How does a small protein grip a surface where aromatic rings lie among charged and polar groups? Rings favor cover from water, while their polar neighbors need partners to replace any water they lose. That is the problem posed by this site on a DUF262 domain-containing protein from Vibrio. Every structure and outcome here is a computed prediction, and none comes from an assay.

The target: MSKSIYSQDLRARSNDAVLSFYYTNYKEGDLDLNADYQRDYVWGVVEQQALLQSVFMRVPLHATSVIIRETFSKSNKPYCEQVDGKQRVTTLIKFQDNEIPYVDPETKKEIYFRDLSKFDQSEFRKTRLPYLSLETSDGSEPTRLQVLEYFHRTNFAGVPQSEQHREYIETEIEKEKAKQVI

The starting binder, a 70-residue miniprotein: MEKPKYRKVKVEIGGGKSHIFNMLEEDLKDEEKAIEFLTKFLVAKQGIEDEKSKEQIKENAKRALEIALQ

A model of the two together, with the target as the first chain:
């Protein structure tokens, strides 16, 4: 029988989830953000504010990748391991923990999570941040090599958007804003 | 060597949707902890905050476990 050209490695499955999934599991010690293949948290104010602005503007967030060990036996491993999306997840946790503010673009006022209304706090916790669960075909736990290869493929492959295309979009936005001034 | 045995546990989450867990059979021996795990997982994943809905998830988890253990 001929060998398949499809990888027999990990498969990713889409899962709906909201921010409370990440925050609750992190606070309970059930989400590992610091697996050895992860770089340190490196986002500064610019990246933090851009992400928070996307949330408040209701811009959909791209999915993360996780491993879920659907077991409550908590020997020495949290049941959820963040594979892709650490910077974003960490930023969202920091805001919910009042470690960083959002700066309102119009008023320049610093707004911490504790400053939000109870309604807005609930809306924030229910912000969609879906995940891709990384799964083996037989249901066994992914090996470290499988996770490293997935991480490498997802973080170092692809065709970047051109700066020229970005500038085009920015120009069109300014044109539309100019129509509103009248 | 000897492979762990897994069992599928399908929990209804409303709106005609369900979540299928692939759980270790050993974990299912402690039914109270299994129900707690399934409930906490789904409550967090769905962002459920109201107590009535949390209780419904718990009842769904209990039912799913009963079916899986038949």
């Amino acid at each position: 029988m001929s060998k398949s050209i499809y990888s027999q490695d990990l498969r990713a499955r889409s899962n709906d989830a909201v921010l409370s999934f990440y925050y609750t599991n992190y606070k309970e010690g059930d989400l590992d953000l610091n697996a050895d293949y992860q770089r340190d948290y490196v986002w500064g104010v610019v990246e933090q504010q851009a992400l928070l602005q996307s949330v408040f503007m209701r811009v959909p967030l791209h999915a993360t990748s996780v491993i879920i060990r659907e077991t409550f036996s908590k020997s020495n491993k949290p049941y959820c391991e963040q594979v892709d999306g650490k910077q974003r997840v960490t930023t969202l946790i920091k805001f919910q923990d009042n470690e960083i503010p959002y700066v309102d673009p119009e008023t320049k006022k610093e707004i911490y999570f504790r400053d939000l209304s109870k309604f807005d706090q609930s809306e924030f916790r229910k912000t969609r941040l879906p995940y891709l669960s990384l799964e083996t075909s037989d249901g066994s736990e992914p090996t470290r090599l499988q996770v490293l290869e997935y991480f490498h493929r997802t973080n170092f492959a692809g065709v970047p958007q051109s700066e020229q295309h970005r500038e085009y979009i920015e120009t069109e936005i300014e044109k539309e804003k100019a129509k509103q001034v009248i | 060597m000897e492979k762990p045995k897994y069992r599928k546990v399908k929990v209804e989450i409303g709106g005609g949707k369900s979540h299928i867990f692939n759980m270790l059979e050993e974990d299912l021996k402690d039914e109270e902890k299994a129900i707690e795990f399934l409930t906490k997982f789904l409550v967090a994943k769905q962002g459920i905050e109201d107590e009535k809905s949390k209780e419904q998830i718990k009842e769904n988890a209990k039912r799913a476990l009963e079916i899986a253990l038949q």

Each step makes substitutions in the incumbent, the best binder so far.

We begin with H19N, D27V and G47V. The binder's Asp27 hydrogen-bonds to target Thr71, Ser73 and the Phe72 backbone, while its His19 and Gly47 only graze the target. Does this help or harm predicted binding? It harms it greatly. No reliable pose emerges. Valine cannot make aspartate's side-chain hydrogen bonds, a plausible cause, though the other substitutions may contribute.

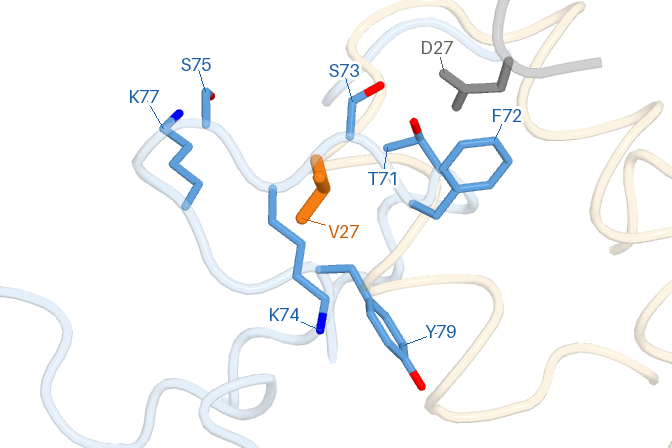
D27V, laid onto the earlier pose, beside target Thr71, Phe72 and Ser73, with the old side chain gray, the new orange and the target blue. Only one of the repeated predictions is pictured each time, with dashes for its possible hydrogen bonds; only those that persist from model to model count as bonds in the text.

Next come F41Q, A44K and Q46M. In the binder's second helix, Phe41 rests against target Phe21, Ile68 and Tyr79, Ala44 meets target Ser20, Phe21 and Thr24, and Gln46 brushes target Val18. Is the variant a predicted upgrade or downgrade? An upgrade, and it becomes the incumbent. Lys44 lies along target Phe21, Thr24 and Asn25, hydrogen-bonds to Asn25 and forms a salt bridge with Glu28. Gln41 keeps only the Tyr79 contact, and Met46 stays marginal. Lysine's greasy stem and charged tip seem suited to this patch, but the credit belongs to the set.

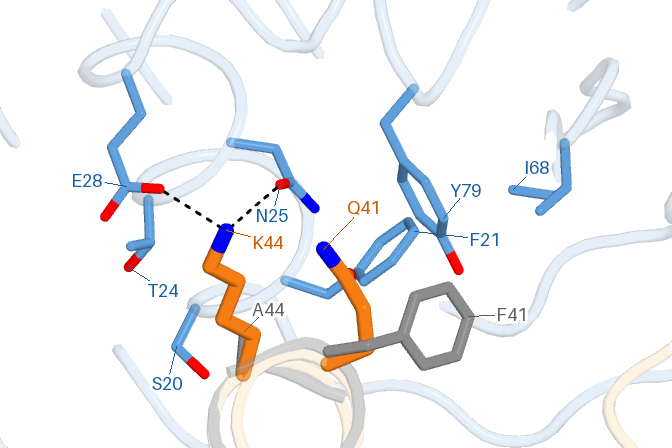
A44K and F41Q with target Phe21, Thr24, Asn25, Glu28 and Tyr79.

Consider F37M, K40E and E49K. Binder Phe37 nestles against target Glu70, Thr71, Phe72 and Tyr79. Binder Lys40 pairs with target Glu28, and binder Glu49 bonds to target Ser122 and Arg125. Do we lose predicted affinity? Yes, it falls steeply, and no convincing complex forms. Both charge reversals would turn attraction into repulsion, and a ring is lost besides.

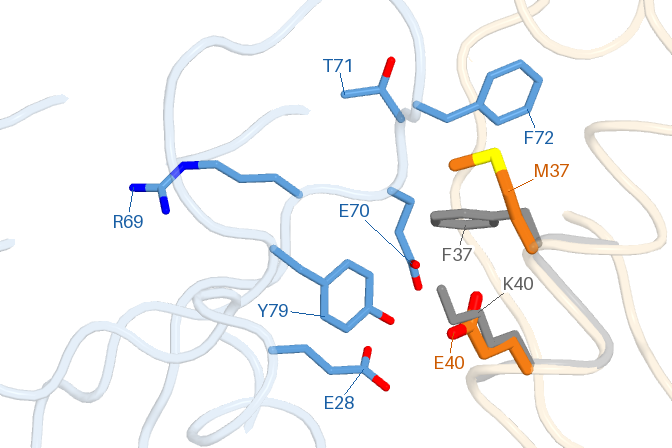
F37M and K40E, laid onto the earlier pose, with target Glu28, Phe72 and Tyr79.

Take F21H and Q41L. The binder's Phe21, on its second strand, leans on target Glu70, and its Gln41 on target Tyr79. Is modelled binding better afterward, or not? It is far worse, with no dependable placement. The old contacts do little to explain so large a loss.

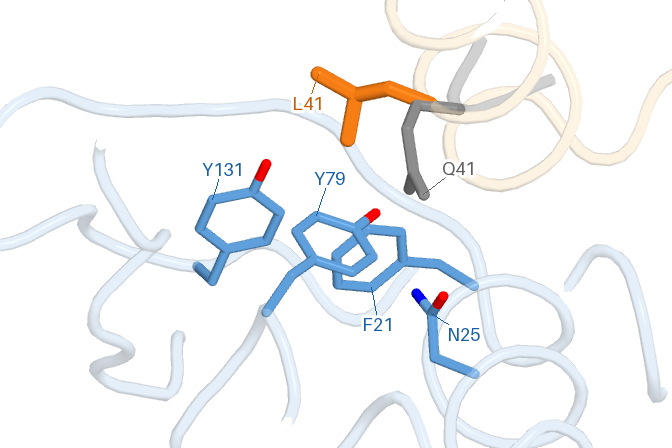
Q41L among target Phe21, Asn25, Tyr79 and Tyr131.

Now try K17Q, F37Y and Q41S. Binder Lys17 sits near the like charge of target Arg128, while binder Phe37 and Gln41 share target Tyr79. Does the variant show enhanced predicted affinity? No, much diminished. Gln17 removes the like-charge pairing and Ser41 hydrogen-bonds to Tyr79, but Tyr37 loses touch with target Thr71. Poorer packing may outweigh the apparent gains.

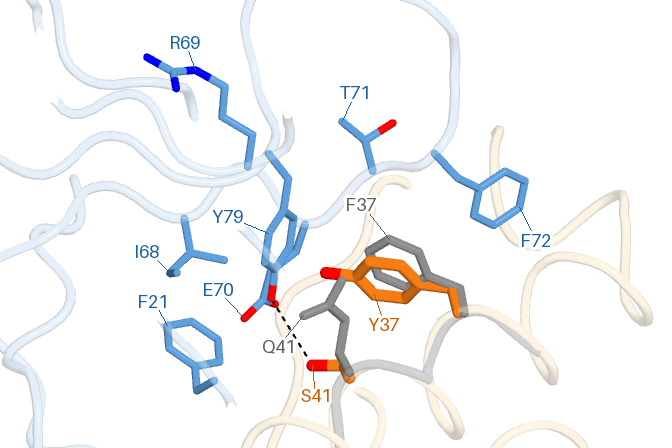
F37Y and Q41S near target Glu70, Thr71, Phe72 and Tyr79.

Suppose we make K3F and F37A. Binder Lys3 just reaches target Asp138, and binder Phe37 lies against the target loop from Glu70 to Phe72. Is this a poorer binder in the prediction? Yes, far poorer, and its position is unresolved. Alanine's methyl group probably leaves a gap where the ring was.

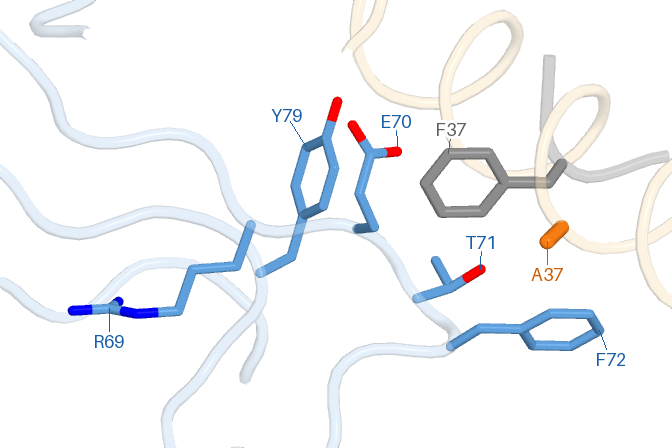
F37A facing target Glu70, Phe72 and Tyr79.

Our next step pairs L24I with F37Y. Binder Leu24 shares a backbone hydrogen bond with target Glu70 and touches Thr71 and Lys74, on the loop that binder Phe37 also meets. Is the pair predicted to help or harm? It harms. Ile24 retains only Thr71. Tyr37 gains a hydrogen bond to Glu70 but again loses Thr71, and binder Phe21 leaves Glu70. The fit to this loop appears sensitive even to conservative changes.

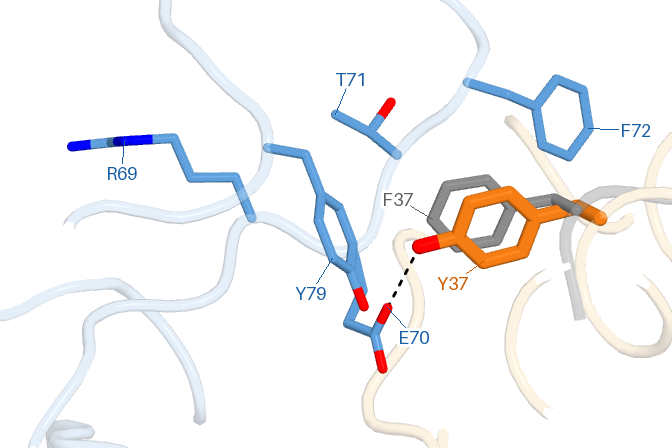
F37Y with target Glu70, Thr71, Phe72 and Tyr79.

Then come D27S, F37W and K44Q. Binder Asp27 and Phe37 hold the target's Phe72 loop, and binder Lys44 reaches target Asn25 and Glu28. Is this an upgrade or a downgrade in computed binding? A severe downgrade, without a credible pose. Serine may be too short and tryptophan too bulky, and glutamine cannot form a salt bridge.

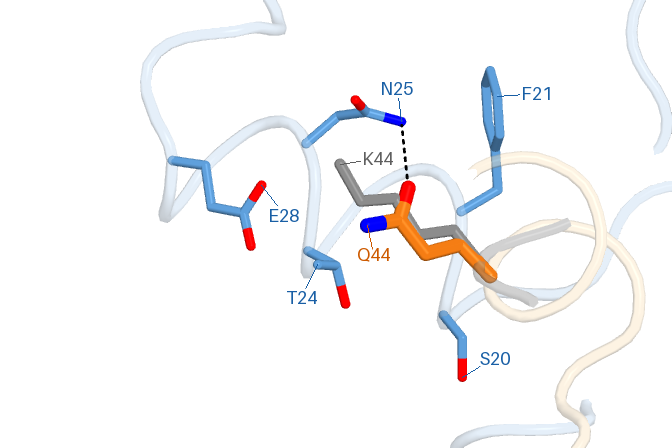
K44Q beside target Phe21, Thr24, Asn25 and Glu28.

Turn to E26R and E49P. Binder Glu26, in the first helix, forms a salt bridge with target Lys74, as binder Glu49 does with target Arg125. Does predicted affinity fall? Yes, it falls. Arg26 merely skims target Ser73 and Lys74, and Pro49 has no lasting contact. Removing acids that face positive charges is the likely cost.

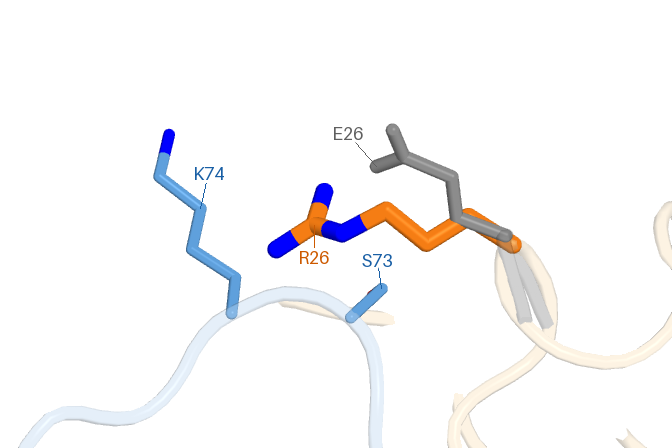
E26R next to target Ser73 and Lys74.

Consider E26I, D27N and A34L. Binder Glu26 pairs with target Lys74, binder Asp27 bonds to target Thr71, Phe72 and Ser73, and binder Ala34 grazes that Phe72. Is predicted binding better, or not? It is much worse. Ile26 hardly reaches Lys74, and Leu34 finds no stable partner. Asn27 bonds to the target's Glu70 backbone instead, while binder Leu24 and Phe37 lose Glu70. Asparagine matches aspartate in size, so charge and hydrogen-bond pattern may matter here.

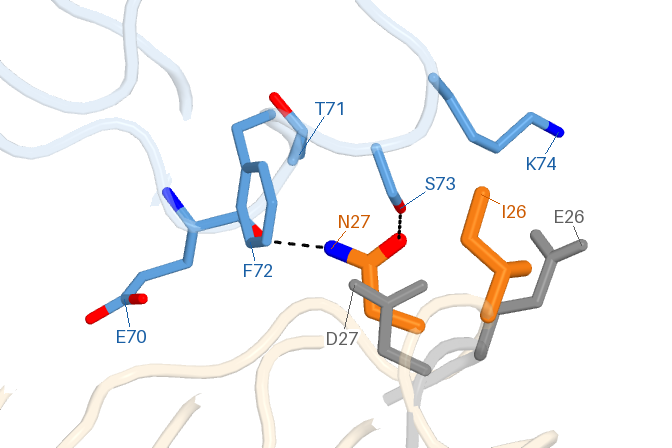
D27N and E26I along the target loop from Glu70 to Lys74.

Take K33R and E49H. Binder Lys33 lies against target Phe72, and binder Glu49 engages target Ser122 and Arg125. Is computed affinity enhanced? No, sharply diminished. Arg33 keeps its contact, but His49 holds nothing steadily, and binder Lys8 now sits near the like charge of target Arg13. The missing acid is a reasonable suspect.

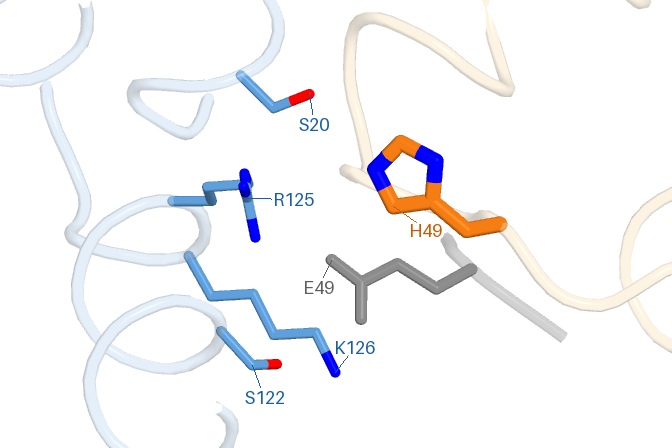
E49H near target Ser122, Arg125 and Lys126.

Now make N22Q and E49M. Binder Asn22 lightly touches target Glu70 and Gly139, and binder Glu49 pairs with target Arg125. Is the variant predicted to be a poorer binder? Yes, by a wide margin, with no trustworthy pose. Methionine offers arginine no countercharge, although we cannot clear Gln22.

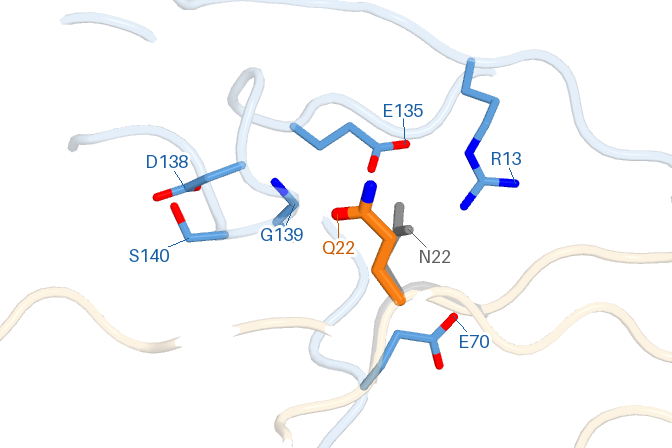
N22Q, laid onto the earlier pose, near target Arg13, Glu70 and Gly139.

Try H19N, F21K and F37E. Binder His19 rests on target Asn15, and binder Phe21 and Phe37 both contact target Glu70. Do these help or harm modelled binding? They harm it badly, leaving the docking uncertain. Glu37 would put a negative charge beside Glu70 and the target's rings, probably a poor exchange for phenylalanine.

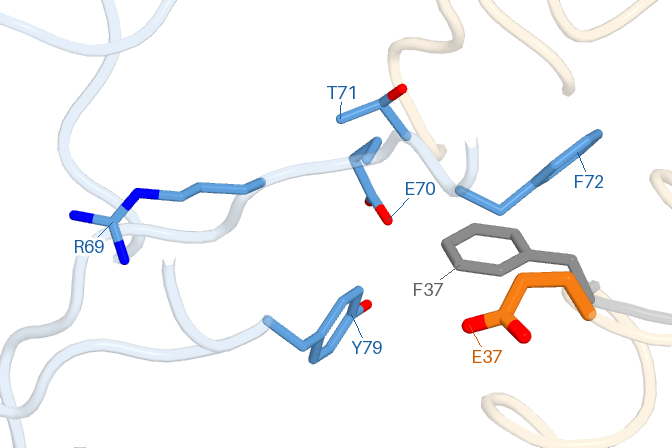
F37E, laid onto the earlier pose, with target Glu70, Phe72 and Tyr79.

Next are K17Y, D27L and K44Y. Binder Lys17 neighbors target Arg128, binder Asp27 grips the target's Phe72 loop, and binder Lys44 pairs with target Glu28. Is that a predicted upgrade or downgrade? A large downgrade, and the binder shifts. Tyr44 preserves the packing but trades the salt bridge for a hydrogen bond. Tyr17 and Leu27 make no consistent contact, and binder Phe21 and Leu24 release target Glu70. A loosened hold on the loop may explain the drop.

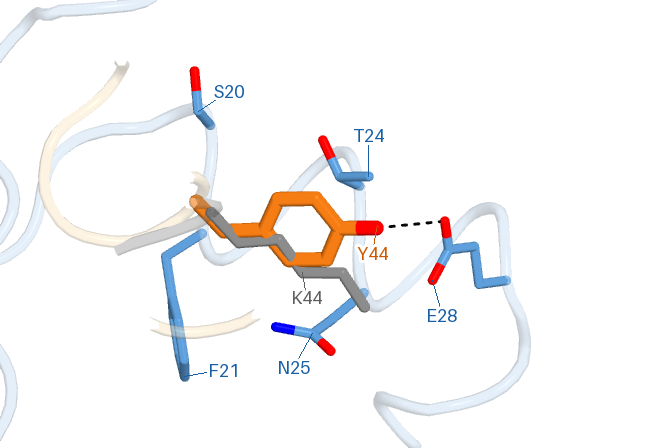
K44Y against target Phe21, Thr24, Asn25 and Glu28.

Suppose we make A34L, Q41F and K45N. Binder Ala34 brushes target Phe72, and binder Gln41 touches target Tyr79. Binder Lys45 lies on target Phe21 and hydrogen-bonds to Tyr131 and the Val18 backbone. Is predicted affinity lost? Yes, heavily, and no clear pose remains. Phe41 was compatible with the starting pose, so we might suspect crowding by Leu34 or the short reach of Asn45.

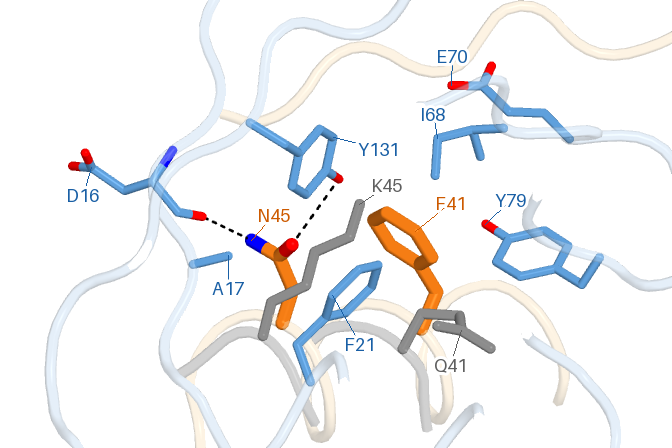
K45N and Q41F among target Phe21, Ile68, Tyr79 and Tyr131.

Consider K45H and L69K. Binder Lys45 contacts target Val18, Phe21 and Tyr131, while binder Leu69, in the third helix, has no regular target partner. Is computed binding better, or not? Better, yes, and this becomes the incumbent. His45 keeps those contacts and also packs against Tyr131. A ring that can hydrogen-bond plausibly suits this aromatic patch, though Lys69, still clear of the target, could contribute indirectly.

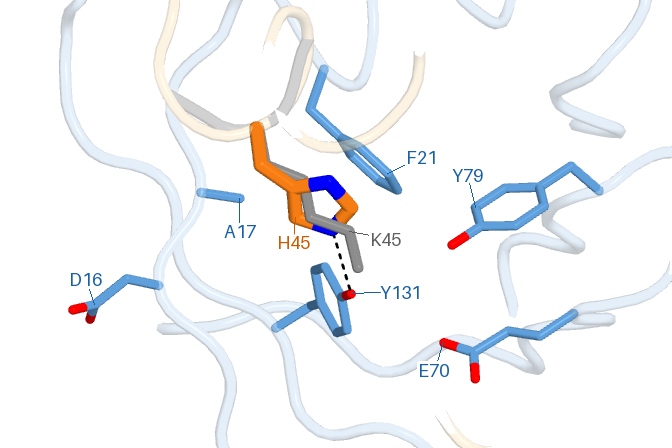
K45H with target Phe21 and Tyr131.

Take G15N and E49D. Binder Gly15 makes no sustained contact, and binder Glu49 bonds to target Ser122 and Arg125. Is predicted affinity enhanced? No, it is comparable, and the incumbent stays. Asn15 remains free, while Asp49 gives up the old partners for a salt bridge to target Lys126. This basic patch seems to accept either acid.

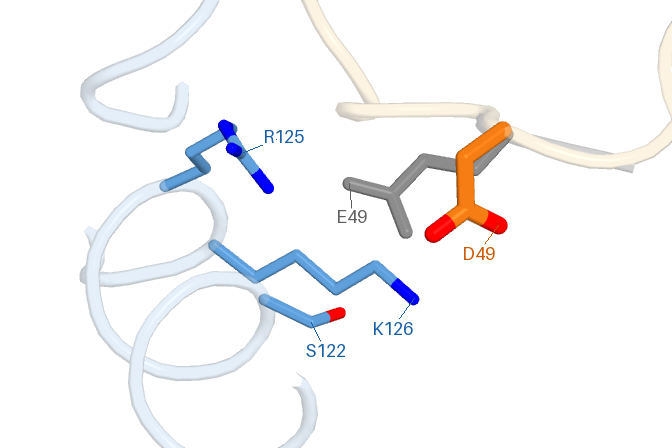
E49D beside target Ser122, Arg125 and Lys126.

The best design carries F41Q, A44K, Q46M, K45H and L69K. It is predicted to bind far better than the start, with a confidently modelled interface.

Its sequence: MEKPKYRKVKVEIGGGKSHIFNMLEEDLKDEEKAIEFLTKQLVKHMGIEDEKSKEQIKENAKRALEIAKQ

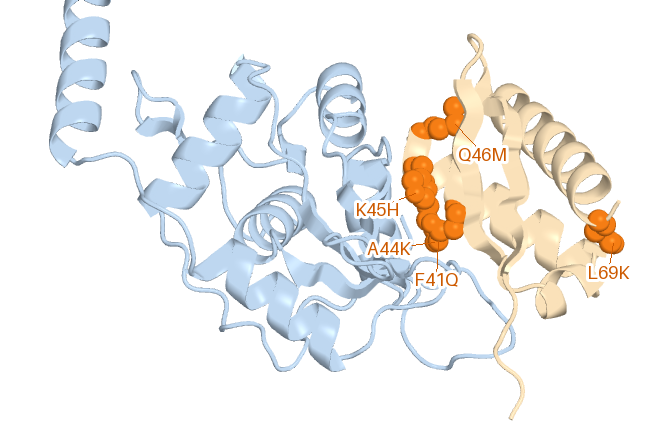
The final complex, target pale blue and binder pale orange, with side chains changed from the start as orange spheres.

So what does this target want? Since substitutions always came in groups, each preference is an inference. At the target's Glu70 to Lys74 loop, the predictions favor binder Asp27 for hydrogen bonds, Leu24 for backbone pairing and packing, and Phe37 to bridge the loop and target Tyr79. Around target Phe21, they favor a long, positive Lys44 reaching Glu28 and a polar ring, His45, against Tyr131, with Gln41 alongside. Facing target Arg125 and Lys126, they favor an acid at binder position 49, either glutamate or aspartate.

The predictions argue against removing that acid, reversing the binder's charges opposite target Glu28 or Lys74, and replacing binder Asp27 or Phe37, even with close chemical relatives.